User: Here are the sequences for an antibody Fv and its target, a carrier domain-containing protein from the Microgenomates group.
Target: MHDEVRNIIAQSLGIDPQDVDETSTLGQDLGLSAGDIAEIVTAVNLKYETEIDPDEAAQAKTVEELFETIGKYVPEDLE
Starting design, heavy chain then light chain: VH: EVQLVQSGAEVKKPGSSVKVSCKASGGTSRIRMFSWVRQAPGQGLEWMGGYDPKSGTTNYAQKFQGRVTITADESTSTAYMELSSLRSEDTAVYYCARVVKSYNPYRTEPGQIIAYWGQGTLVTVSS VL: DIQMTQSPSSLSASVGDRVTITCRASQSGINYVNWYQQKPGKAPKLLIYDASTLYSGVPSRFSGSGSGTDFTLTISSLQPEDFATYYCQQSWDDTITFGQGTKLEIK

Predicted complex (target, then binder):
């Protein structure tokens, strides 16, 4: 789950997934807008067939907080 | 991987009804947003209606309003589509499909992406 | 309901060709247009969502563009496995409409 979400974030930014640090801030460090978060949420919802609320996801400040929000909808032991 | 397994093919007489089932294989007991889409032989895709379990709202295509009933059973994670007053032109493959919402910050209403399709159920209506 | 009109209805092309299929909405301001590929006897497959975003696992020769009322699907270099029927799809006000389809055949 974290690796796949990291890949999605990296694709949005045009960077290597390994450069997406969990402590990075989504806005300040990574430059992700609310619209970028909505697109990330759509991609994650497609990947895992889930219903993440983009307004909830936009409240995350860091990559780690975003992972926590996504984890509410996609438990680690789902395929 | 999400798999949608539909009930088997049916042969029906005009004027009767058919009820097709669609069961998700997988880890959740909650039913997700879904749609029913049909395709007559040699023809295009035709959306019939959908169900959003979060709001409990069912929406039907105008063409099928009054003849189609879409339901879900949360206890069995199974979706259903019932089409009444069957005619020969209702001969088609009927697909259930999971819908994922897409979000755009410039719109209040989310879009609908049909990402996961069942295998289809052939319904033949003949006298 | 919003109608989606695809053009052309059918198309013959050769392997290696660049192919463009268009879809026109009856109302302006839609951005939620998705594209599907369907082969005979199979369920459709998602190719492009939200006009231009490539679905995971779809080859990069597929691309989508457009806004307002006019949307296009482009295959930059046609491959043998791309001969299929293609559908655009929109969703507004909780309803879904497909275009009538474009059959892409080998020349």
């Amino acid at each position: 789950m974290h690796d796949e979400v990291r890949n999605i974030i990296a694709q949005s930014l045009g960077i290597d997934p390994q450069d997406v640090d969990e402590t990075s801030t989504l806005g300040q460090d990574l430059g992700l807008s609310a619209g970028d978060i909505a697109e990330i949420v759509t991609a994650v919802n497609l990947k895992y067939e889930t219903e993440i609320d983009p307004d909830e996801a936009a409240q995350a400040k860091t990559v780690e907080e975003l992972f926590e929000t996504i984890g509410k909808y996609v438990p680690e032991d789902l395929e | 991987e999400v798999q949608l397994v539909q009930s088997g093919a049916e042969v029906k007489k005009p004027g009767s009804s058919v009820k097709v089932s669609c069961k998700a294989s997988g880890g959740t007991s909650r039913i997700r947003m879904f749609s029913w889409v049909r395709q007559a032989p040699g023809q295009g895709l035709e959306w019939m209606g959908g169900y959003d379990p979060k709001s409990g709202t069912t929406n039907y295509a105008q063409k099928f309003q009054g003849r189609v009933t879409i339901t879900a059973d949360e206890s069995t994670s199974t979706a259903y589509m019932e089409l009444s007053s069957l005619r020969s032109e209702d001969t088609a493959v009927y697909y259930c499909a999971r819908v994922v919402k897409s979000y755009n910050p410039y719109r209040t209403e989310p879009g609908q992406i049909i990402a996961y399709w069942g295998q289809g159920t052939l319904v033949t209506v003949s006298s | 309901d919003i109608q989606m009109t695809q053009s052309p209805s059918s198309l013959s092309a050769s392997v290696g060709d660049r192919v463009t299929i268009t879809c026109r909405a009856s109302q302006s301001g839609i951005n939620y247009v998705n594209w599907y590929q369907q082969k005979p006897g199979k369920a459709p497959k998602l190719l492009i969502y939200d006009a231009s975003t490539l679905y995971s696992g779809v080859p990069s020769r597929f691309s989508g563009s457009g806004s307002g009322t006019d949307f296009t699907l482009t295959i930059s270099s046609l491959q043998p496995e791309d001969f299929a029927t293609y559908y655009c799809q929109q969703s507004w006000d909780d309803t879904i409409t497909f275009g009538q389809g474009t059959k892409l055949e080998i020349k």
Residues are numbered sequentially along each chain, not by an antibody scheme. How does this design sit?

Advisor: One caution comes first: every structure and every binding effect discussed here is computed, and none has been measured. In the model, the antibody covers target helix residues from G35 to L46, the loop E49 to E51, and P54. The heavy chain does most of the work. In CDR-H3, R98 forms a salt bridge with target E49, V100 packs on N45 and L46, Y103 packs on A38, V41 and P54, P105 packs on G35, and I113 packs on L46. Y116 hydrogen-bonds to the backbone of L46 and packs on E49. Outside that loop, R32 hydrogen-bonds to the backbone of E49, and V2 packs on E49 too. From the light chain, Y49 packs on T42 and L46, and Y55 on L46. The target is rich in aspartate and glutamate, so charge matters as well as shape.

User: Take heavy M33I first. M33 is in CDR-H1 and makes only slight contact with target E51. What does the swap do?

Advisor: Predicted affinity is essentially unchanged, so the starting design remains the best design so far. I33 packs on E51 and adds a hydrogen bond from its own backbone. Both side chains are hydrophobic and similar in size, which probably explains the small effect.

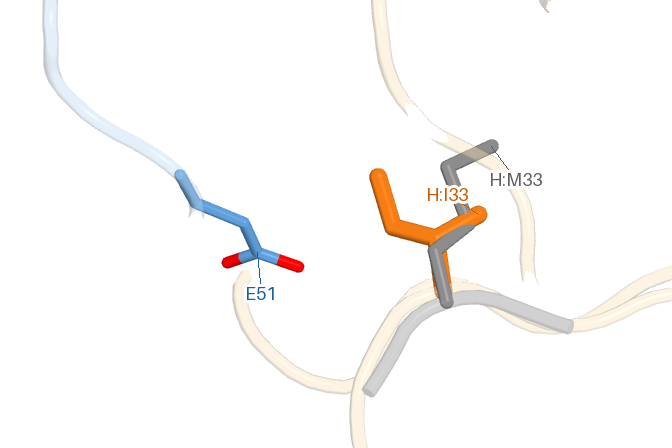
Heavy M33I beside target E51, with the old side chain in gray, the new one in orange and the target in blue. The close-ups each come from a single predicted structure, whose polar contacts are dashed; a bond that most other predictions lack is treated as absent in the text.

User: The next mutant combines four substitutions: heavy R98K, K101A and Y116D, with light Y49W. R98 holds E49, K101 just reaches T42, Y116 contacts L46 and E49, and light Y49 packs on T42 and L46. How does it fare?

Advisor: It is predicted to bind far worse, and it is set aside. The model finds no trustworthy placement for the new residues, so their contacts can't be read. Y116D puts a negative charge where target E49 lies, a plausible source of repulsion, but the four effects can't be separated.

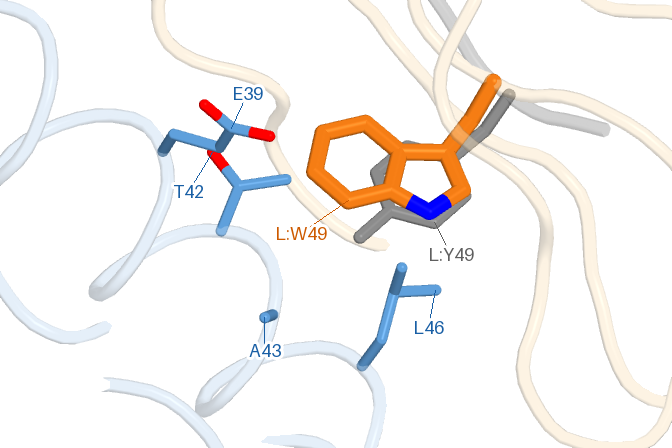
Light Y49W, one of the four substitutions, near target E39, T42, A43 and L46.

User: Then consider light Y49 alone. It is a framework residue packing on T42 and L46. What about Y49L?

Advisor: Predicted binding is reduced, and the mutant is not kept. L49 still packs on L46 but loses T42. Leucine is hydrophobic yet smaller than tyrosine and lacks its aromatic ring, so it likely covers less of this surface.

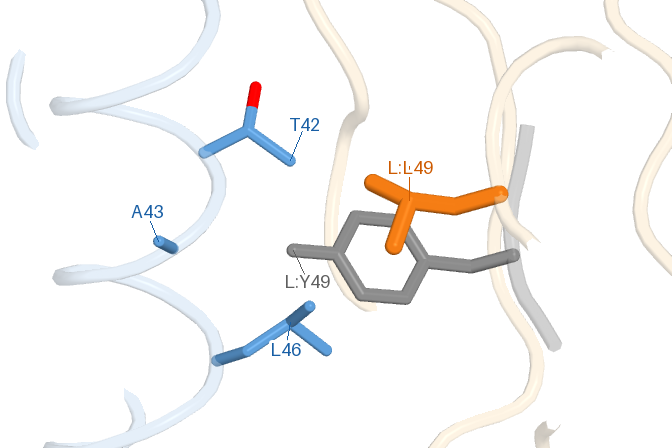
Light Y49L near target T42, A43 and L46.

User: And heavy Y116N? Y116 hydrogen-bonds to the backbone of L46 and packs on E49.

Advisor: This mutant is inferior by the score, so Y116 stays. N116 only grazes E49, the hydrogen bond to L46 is gone, and Y103 elsewhere in the loop no longer packs on V41. Asparagine is polar but small, and probably can't replace tyrosine's reach.

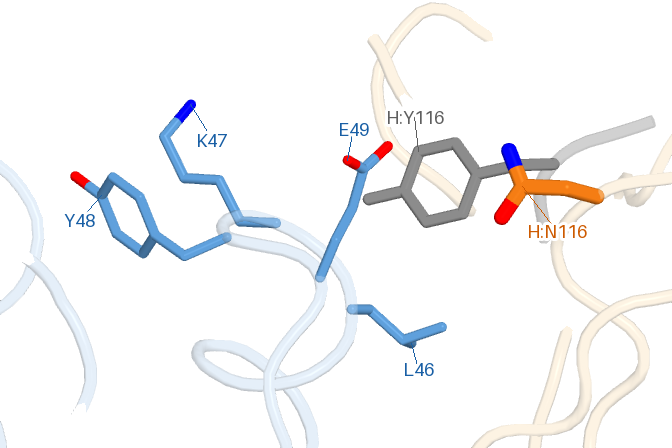
Heavy Y116N near target L46, K47, Y48 and E49.

User: Now heavy P105K, also in CDR-H3. P105 packs on target G35. Does a long, charged side chain suit that spot?

Advisor: It appears to: predicted affinity increases, and P105K is carried forward as the new best design so far. K105 packs on both G35 and E39, and its backbone hydrogen-bonds to E39. A positive side chain beside acidic residues is a likely reason for the gain.

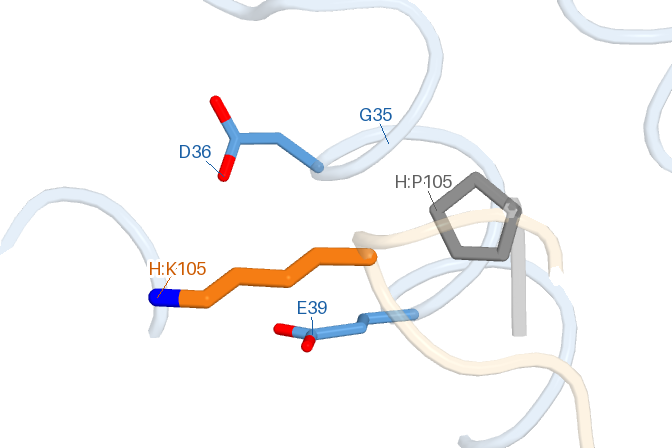
Heavy P105K near target G35, D36 and E39, with the old binder laid onto the new pose.

User: With K105 in place, the next mutant carries heavy G26R, Y103R and R107T plus light Y49R. G26 has no steady contact. Y103 packs on A38 and P54 and hydrogen-bonds through its backbone to T42, R107 forms a salt bridge with D55, and light Y49 packs on T42 and L46. What happens?

Advisor: Predicted affinity falls sharply, and the best design so far stands. Again the new residues have no reliable pose. Two tyrosines that pack on the target become arginines, and R107T removes a charge that pairs with D55. Either could contribute, but this mutant can't say how much.

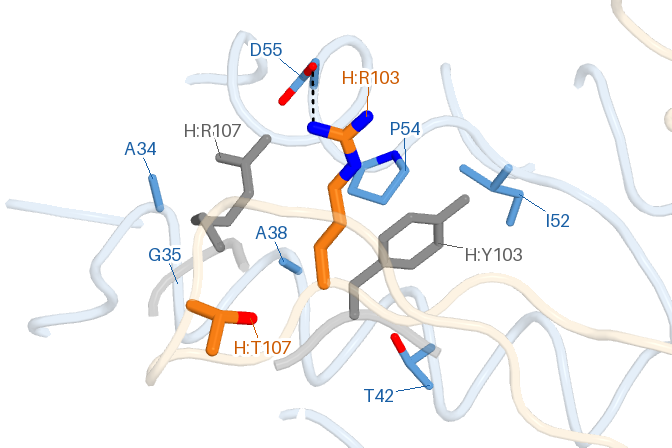
Heavy Y103R and R107T near target A34, G35, A38, T42, I52, P54 and D55.

User: Another set of four, all heavy: R30K, R98Y, V100Y and K105H. R30 has no steady contact, R98 pairs with E49, V100 packs on N45 and L46, and K105 contacts G35 and E39. Better or worse?

Advisor: Far worse by prediction, so none of the four is adopted. Y100 keeps N45 and L46 and adds E49, but Y98 and H105 make no steady contact, and K30 makes none either. V2 gains a backbone hydrogen bond to E49 and T28 packs on P75, while light Y55 loses L46. Losing the charge pairing at 98 and the lysine contacts at 105 is a reasonable explanation, though the shares are unknown.

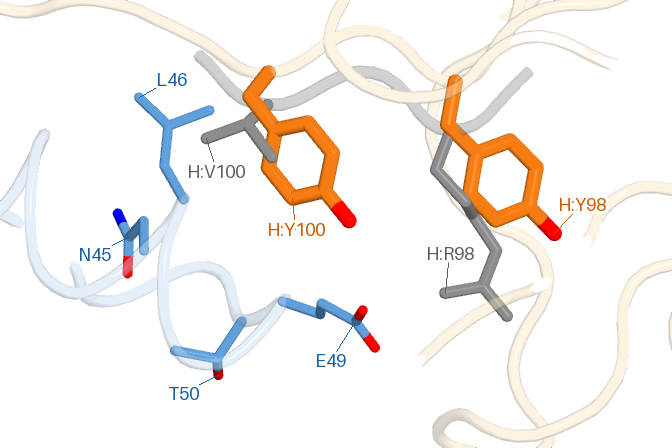
Heavy V100Y and R98Y near target N45, L46, E49 and T50.

User: What of heavy S29F, F34I, S102D and R107Y together? S29 and F34 have no steady contact, S102 lightly meets T42, and R107 pairs with D55.

Advisor: Predicted binding is reduced, and the mutant is dropped. D102 does pack on T42, but Y107 loses the D55 salt bridge, and F29 and I34 touch nothing steadily. K105 also loses its backbone hydrogen bond to E39, and light Y49 its packing on T42. Adding a negative charge and removing a positive one probably suits an acidic target poorly, but no single substitution can be blamed.

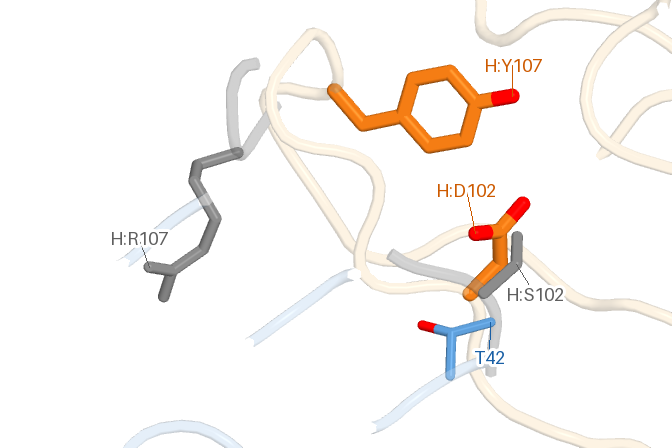
Heavy R107Y and S102D near target T42, with the old binder laid onto the new pose.

User: Back to heavy 116, on its own: Y116K. The tyrosine hydrogen-bonds to the backbone of L46 and packs on E49. Can lysine stand in?

Advisor: It can, with predicted binding about the same; the best design so far keeps Y116. K116 loses the L46 hydrogen bond but packs on E49 and forms a salt bridge with it. One interaction seems to pay for the other.

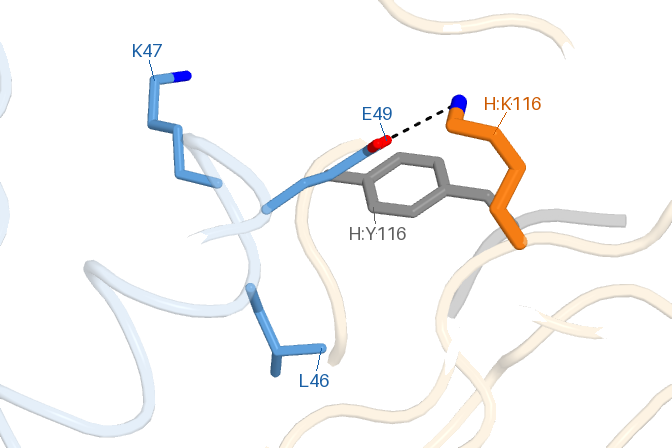
Heavy Y116K near target L46, K47 and E49.

User: Suppose Y116K comes with heavy N104S and I114L and light G29I. N104 lightly touches G35, A38 and E39, while I114 and light G29 have no steady contact.

Advisor: This mutant is predicted to bind better, and all four substitutions enter the best design so far. K116 again packs on and pairs with E49, S104 only brushes E39, and L114 and light I29 make no steady contact. Y116K alone is neutral in the previous background, so it doesn't account for the gain by itself. The contacts don't show which partner, or which combination, helps.

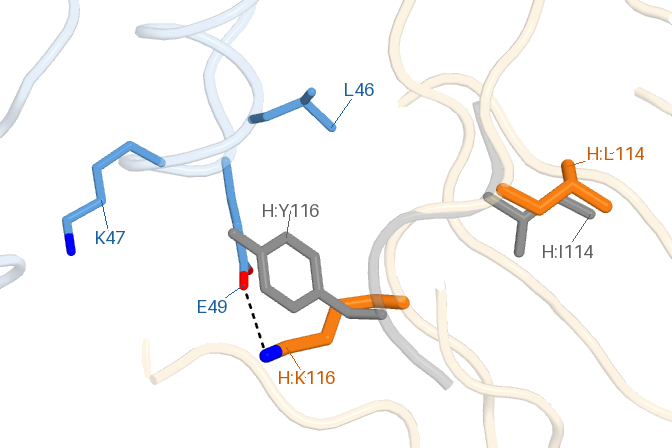
Heavy Y116K and I114L near target L46, K47 and E49.

User: Next, heavy E109R. E109 sits in CDR-H3 without steady contact with the target. Does a charge reversal there matter?

Advisor: Yes: predicted affinity rises, and E109R joins the best design so far. R109 doesn't touch the target steadily either, so direct contacts don't explain the result. Swapping a negative charge for a positive one may still favor an acidic target at longer range.

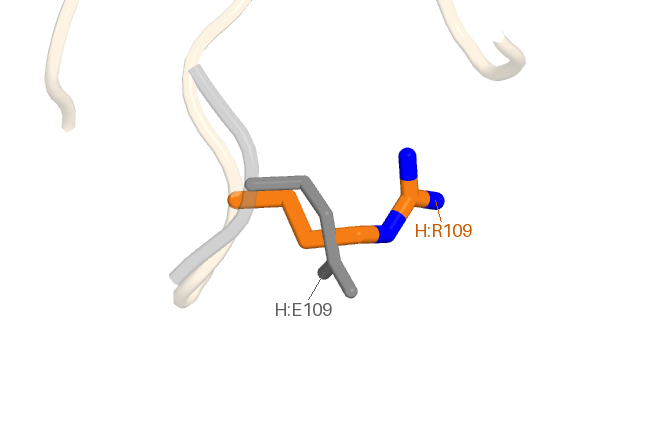
Heavy E109R, with no target residue close enough to be drawn.

User: And the opposite kind of change, heavy S102E? S102 lightly touches T42.

Advisor: The mutant is far inferior by the score, so S102 remains. E102 meets T42 just as lightly, but R98 loses its salt bridge with E49. The added negative charge probably disturbs a neighborhood that relies on positive ones.

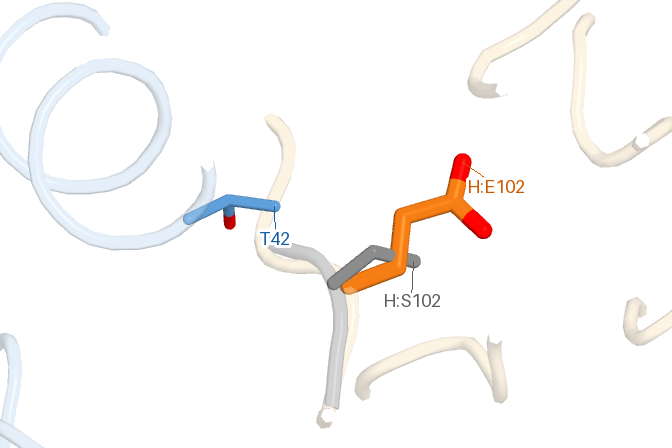
Heavy S102E near target T42.

User: Return to light Y49, which still packs on T42 and L46. What about Y49S?

Advisor: Predicted affinity decreases, and Y49 is retained. S49 makes no steady contact with the target. Serine is small and polar, so the packing surface that tyrosine offers is most likely just missing.

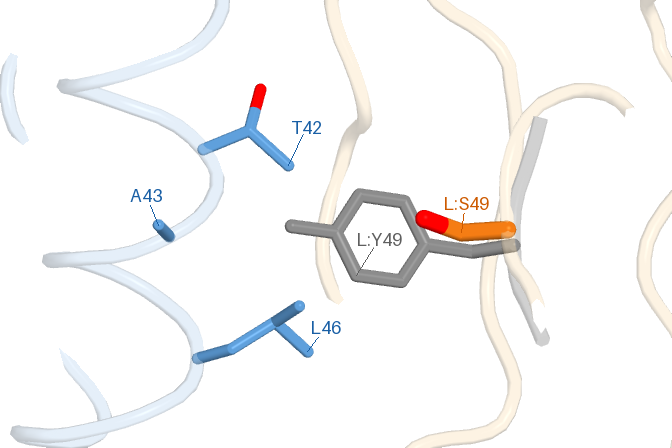
Light Y49S near target T42, A43 and L46.

User: Heavy Y103 packs on A38 and P54, with a backbone hydrogen bond to T42. Is Y103L a fair hydrophobic substitute?

Advisor: Not by prediction: binding is much worse, and Y103 stays. Oddly, L103 keeps all those listed contacts, so they don't explain the drop. The loss of tyrosine's aromatic ring and hydroxyl may matter in ways the contacts miss.

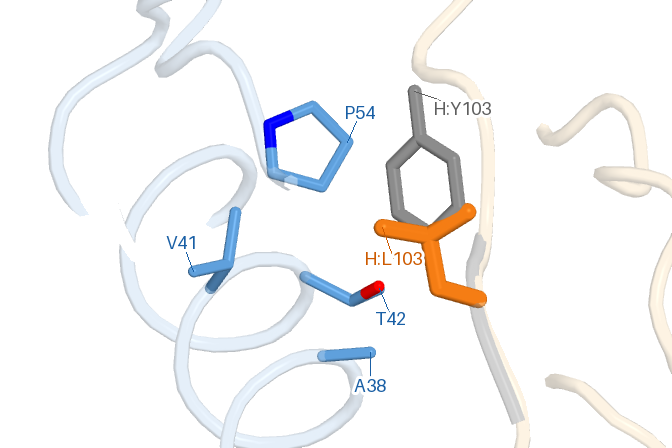
Heavy Y103L near target A38, V41, T42 and P54.

User: What about heavy R32H in CDR-H1? R32 now hydrogen-bonds to the backbone of E49, and packs on and pairs with E51.

Advisor: Predicted affinity holds steady, and the best design so far keeps R32. H32 loses the E49 hydrogen bond and the salt bridge, but packs on E51 and hydrogen-bonds to it. That polar contact may be enough to compensate.

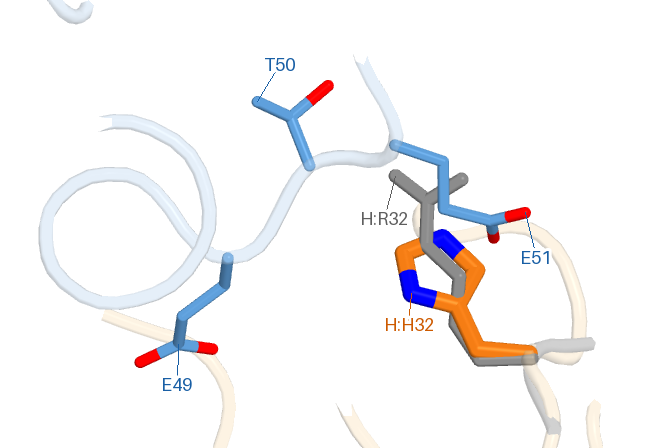
Heavy R32H near target E49, T50 and E51.

User: Now four heavy substitutions together: M33P, K101G, K105F and T108P. M33 and K101 lightly touch E51 and T42, and T108 has no steady contact. K105 packs on G35 and E39, pairs with D36, and hydrogen-bonds through its backbone to E39. What is the result?

Advisor: Predicted binding is far worse, and the mutant is rejected. F105 packs only on G35, losing D36 and E39. P33 and G101 keep their light contacts, P108 has none, and K116 adds packing on E49. Replacing a charged lysine with a neutral phenylalanine probably hurts beside acidic residues, but the prolines and glycine could also alter the loops, so the blame is shared.

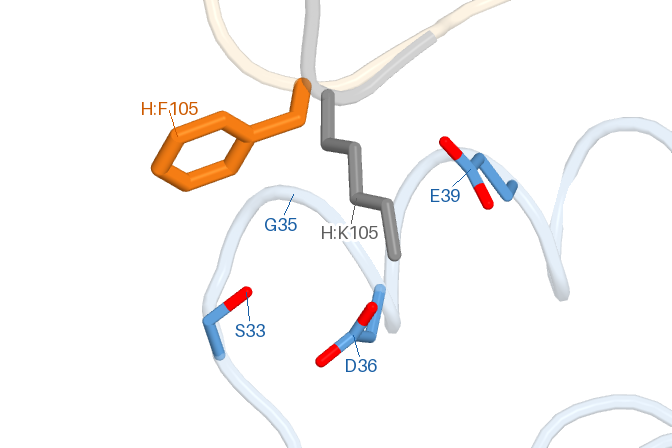
Heavy K105F near target S33, G35, D36 and E39.

User: So which design comes out on top?

Advisor: The mutant that adds E109R remains the overall best, and it is predicted to bind far better than the starting design. It carries heavy N104S, P105K, E109R, I114L and Y116K, plus light G29I.
Final design, heavy chain then light chain: VH: EVQLVQSGAEVKKPGSSVKVSCKASGGTSRIRMFSWVRQAPGQGLEWMGGYDPKSGTTNYAQKFQGRVTITADESTSTAYMELSSLRSEDTAVYYCARVVKSYSKYRTRPGQILAKWGQGTLVTVSS VL: DIQMTQSPSSLSASVGDRVTITCRASQSIINYVNWYQQKPGKAPKLLIYDASTLYSGVPSRFSGSGSGTDFTLTISSLQPEDFATYYCQQSWDDTITFGQGTKLEIK

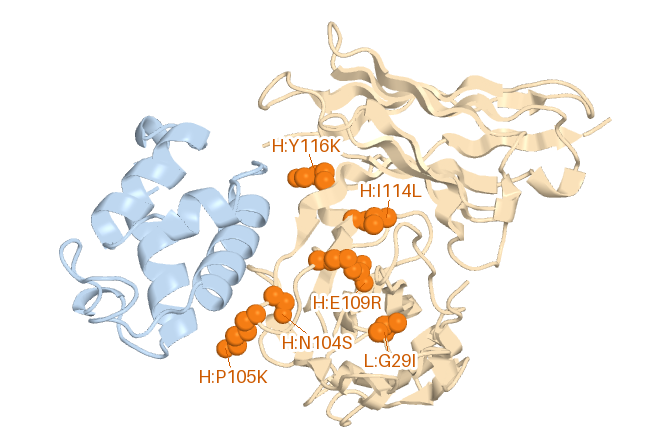
The whole final complex, with the target in pale blue, the binder in pale orange and the side chains that differ from the start as orange spheres.

User: What does this target want from a binder?

Advisor: The predictions favor positive charge around its acidic residues, joined to aromatic and hydrophobic packing. At heavy 105, lysine suits G35, D36 and E39; it beats proline directly, while histidine and phenylalanine appear only in poor combinations. Keep heavy R98 for E49, though its replacements are never tested alone. Heavy 116 accepts tyrosine or lysine, but not the shorter asparagine. Arginine at heavy 109 helps without touching the target.

For packing, keep tyrosine at light 49, against T42 and L46, where leucine and serine both do worse. Keep it at heavy 103 too, near A38 and P54, where even leucine costs a lot. Heavy V100 and I113 and light Y55 supply further packing around L46, but no trial isolates them. CDR-H1 is more forgiving: heavy 32 takes arginine or histidine, and heavy 33 methionine or isoleucine.

Avoid new negative charge in CDR-H3. Glutamate at heavy 102 is clearly unfavorable by prediction, and aspartate at 102 or 116 appears only in mutants that score worse. Finally, treat N104S, I114L and light G29I as a package with Y116K, since their separate effects remain unknown.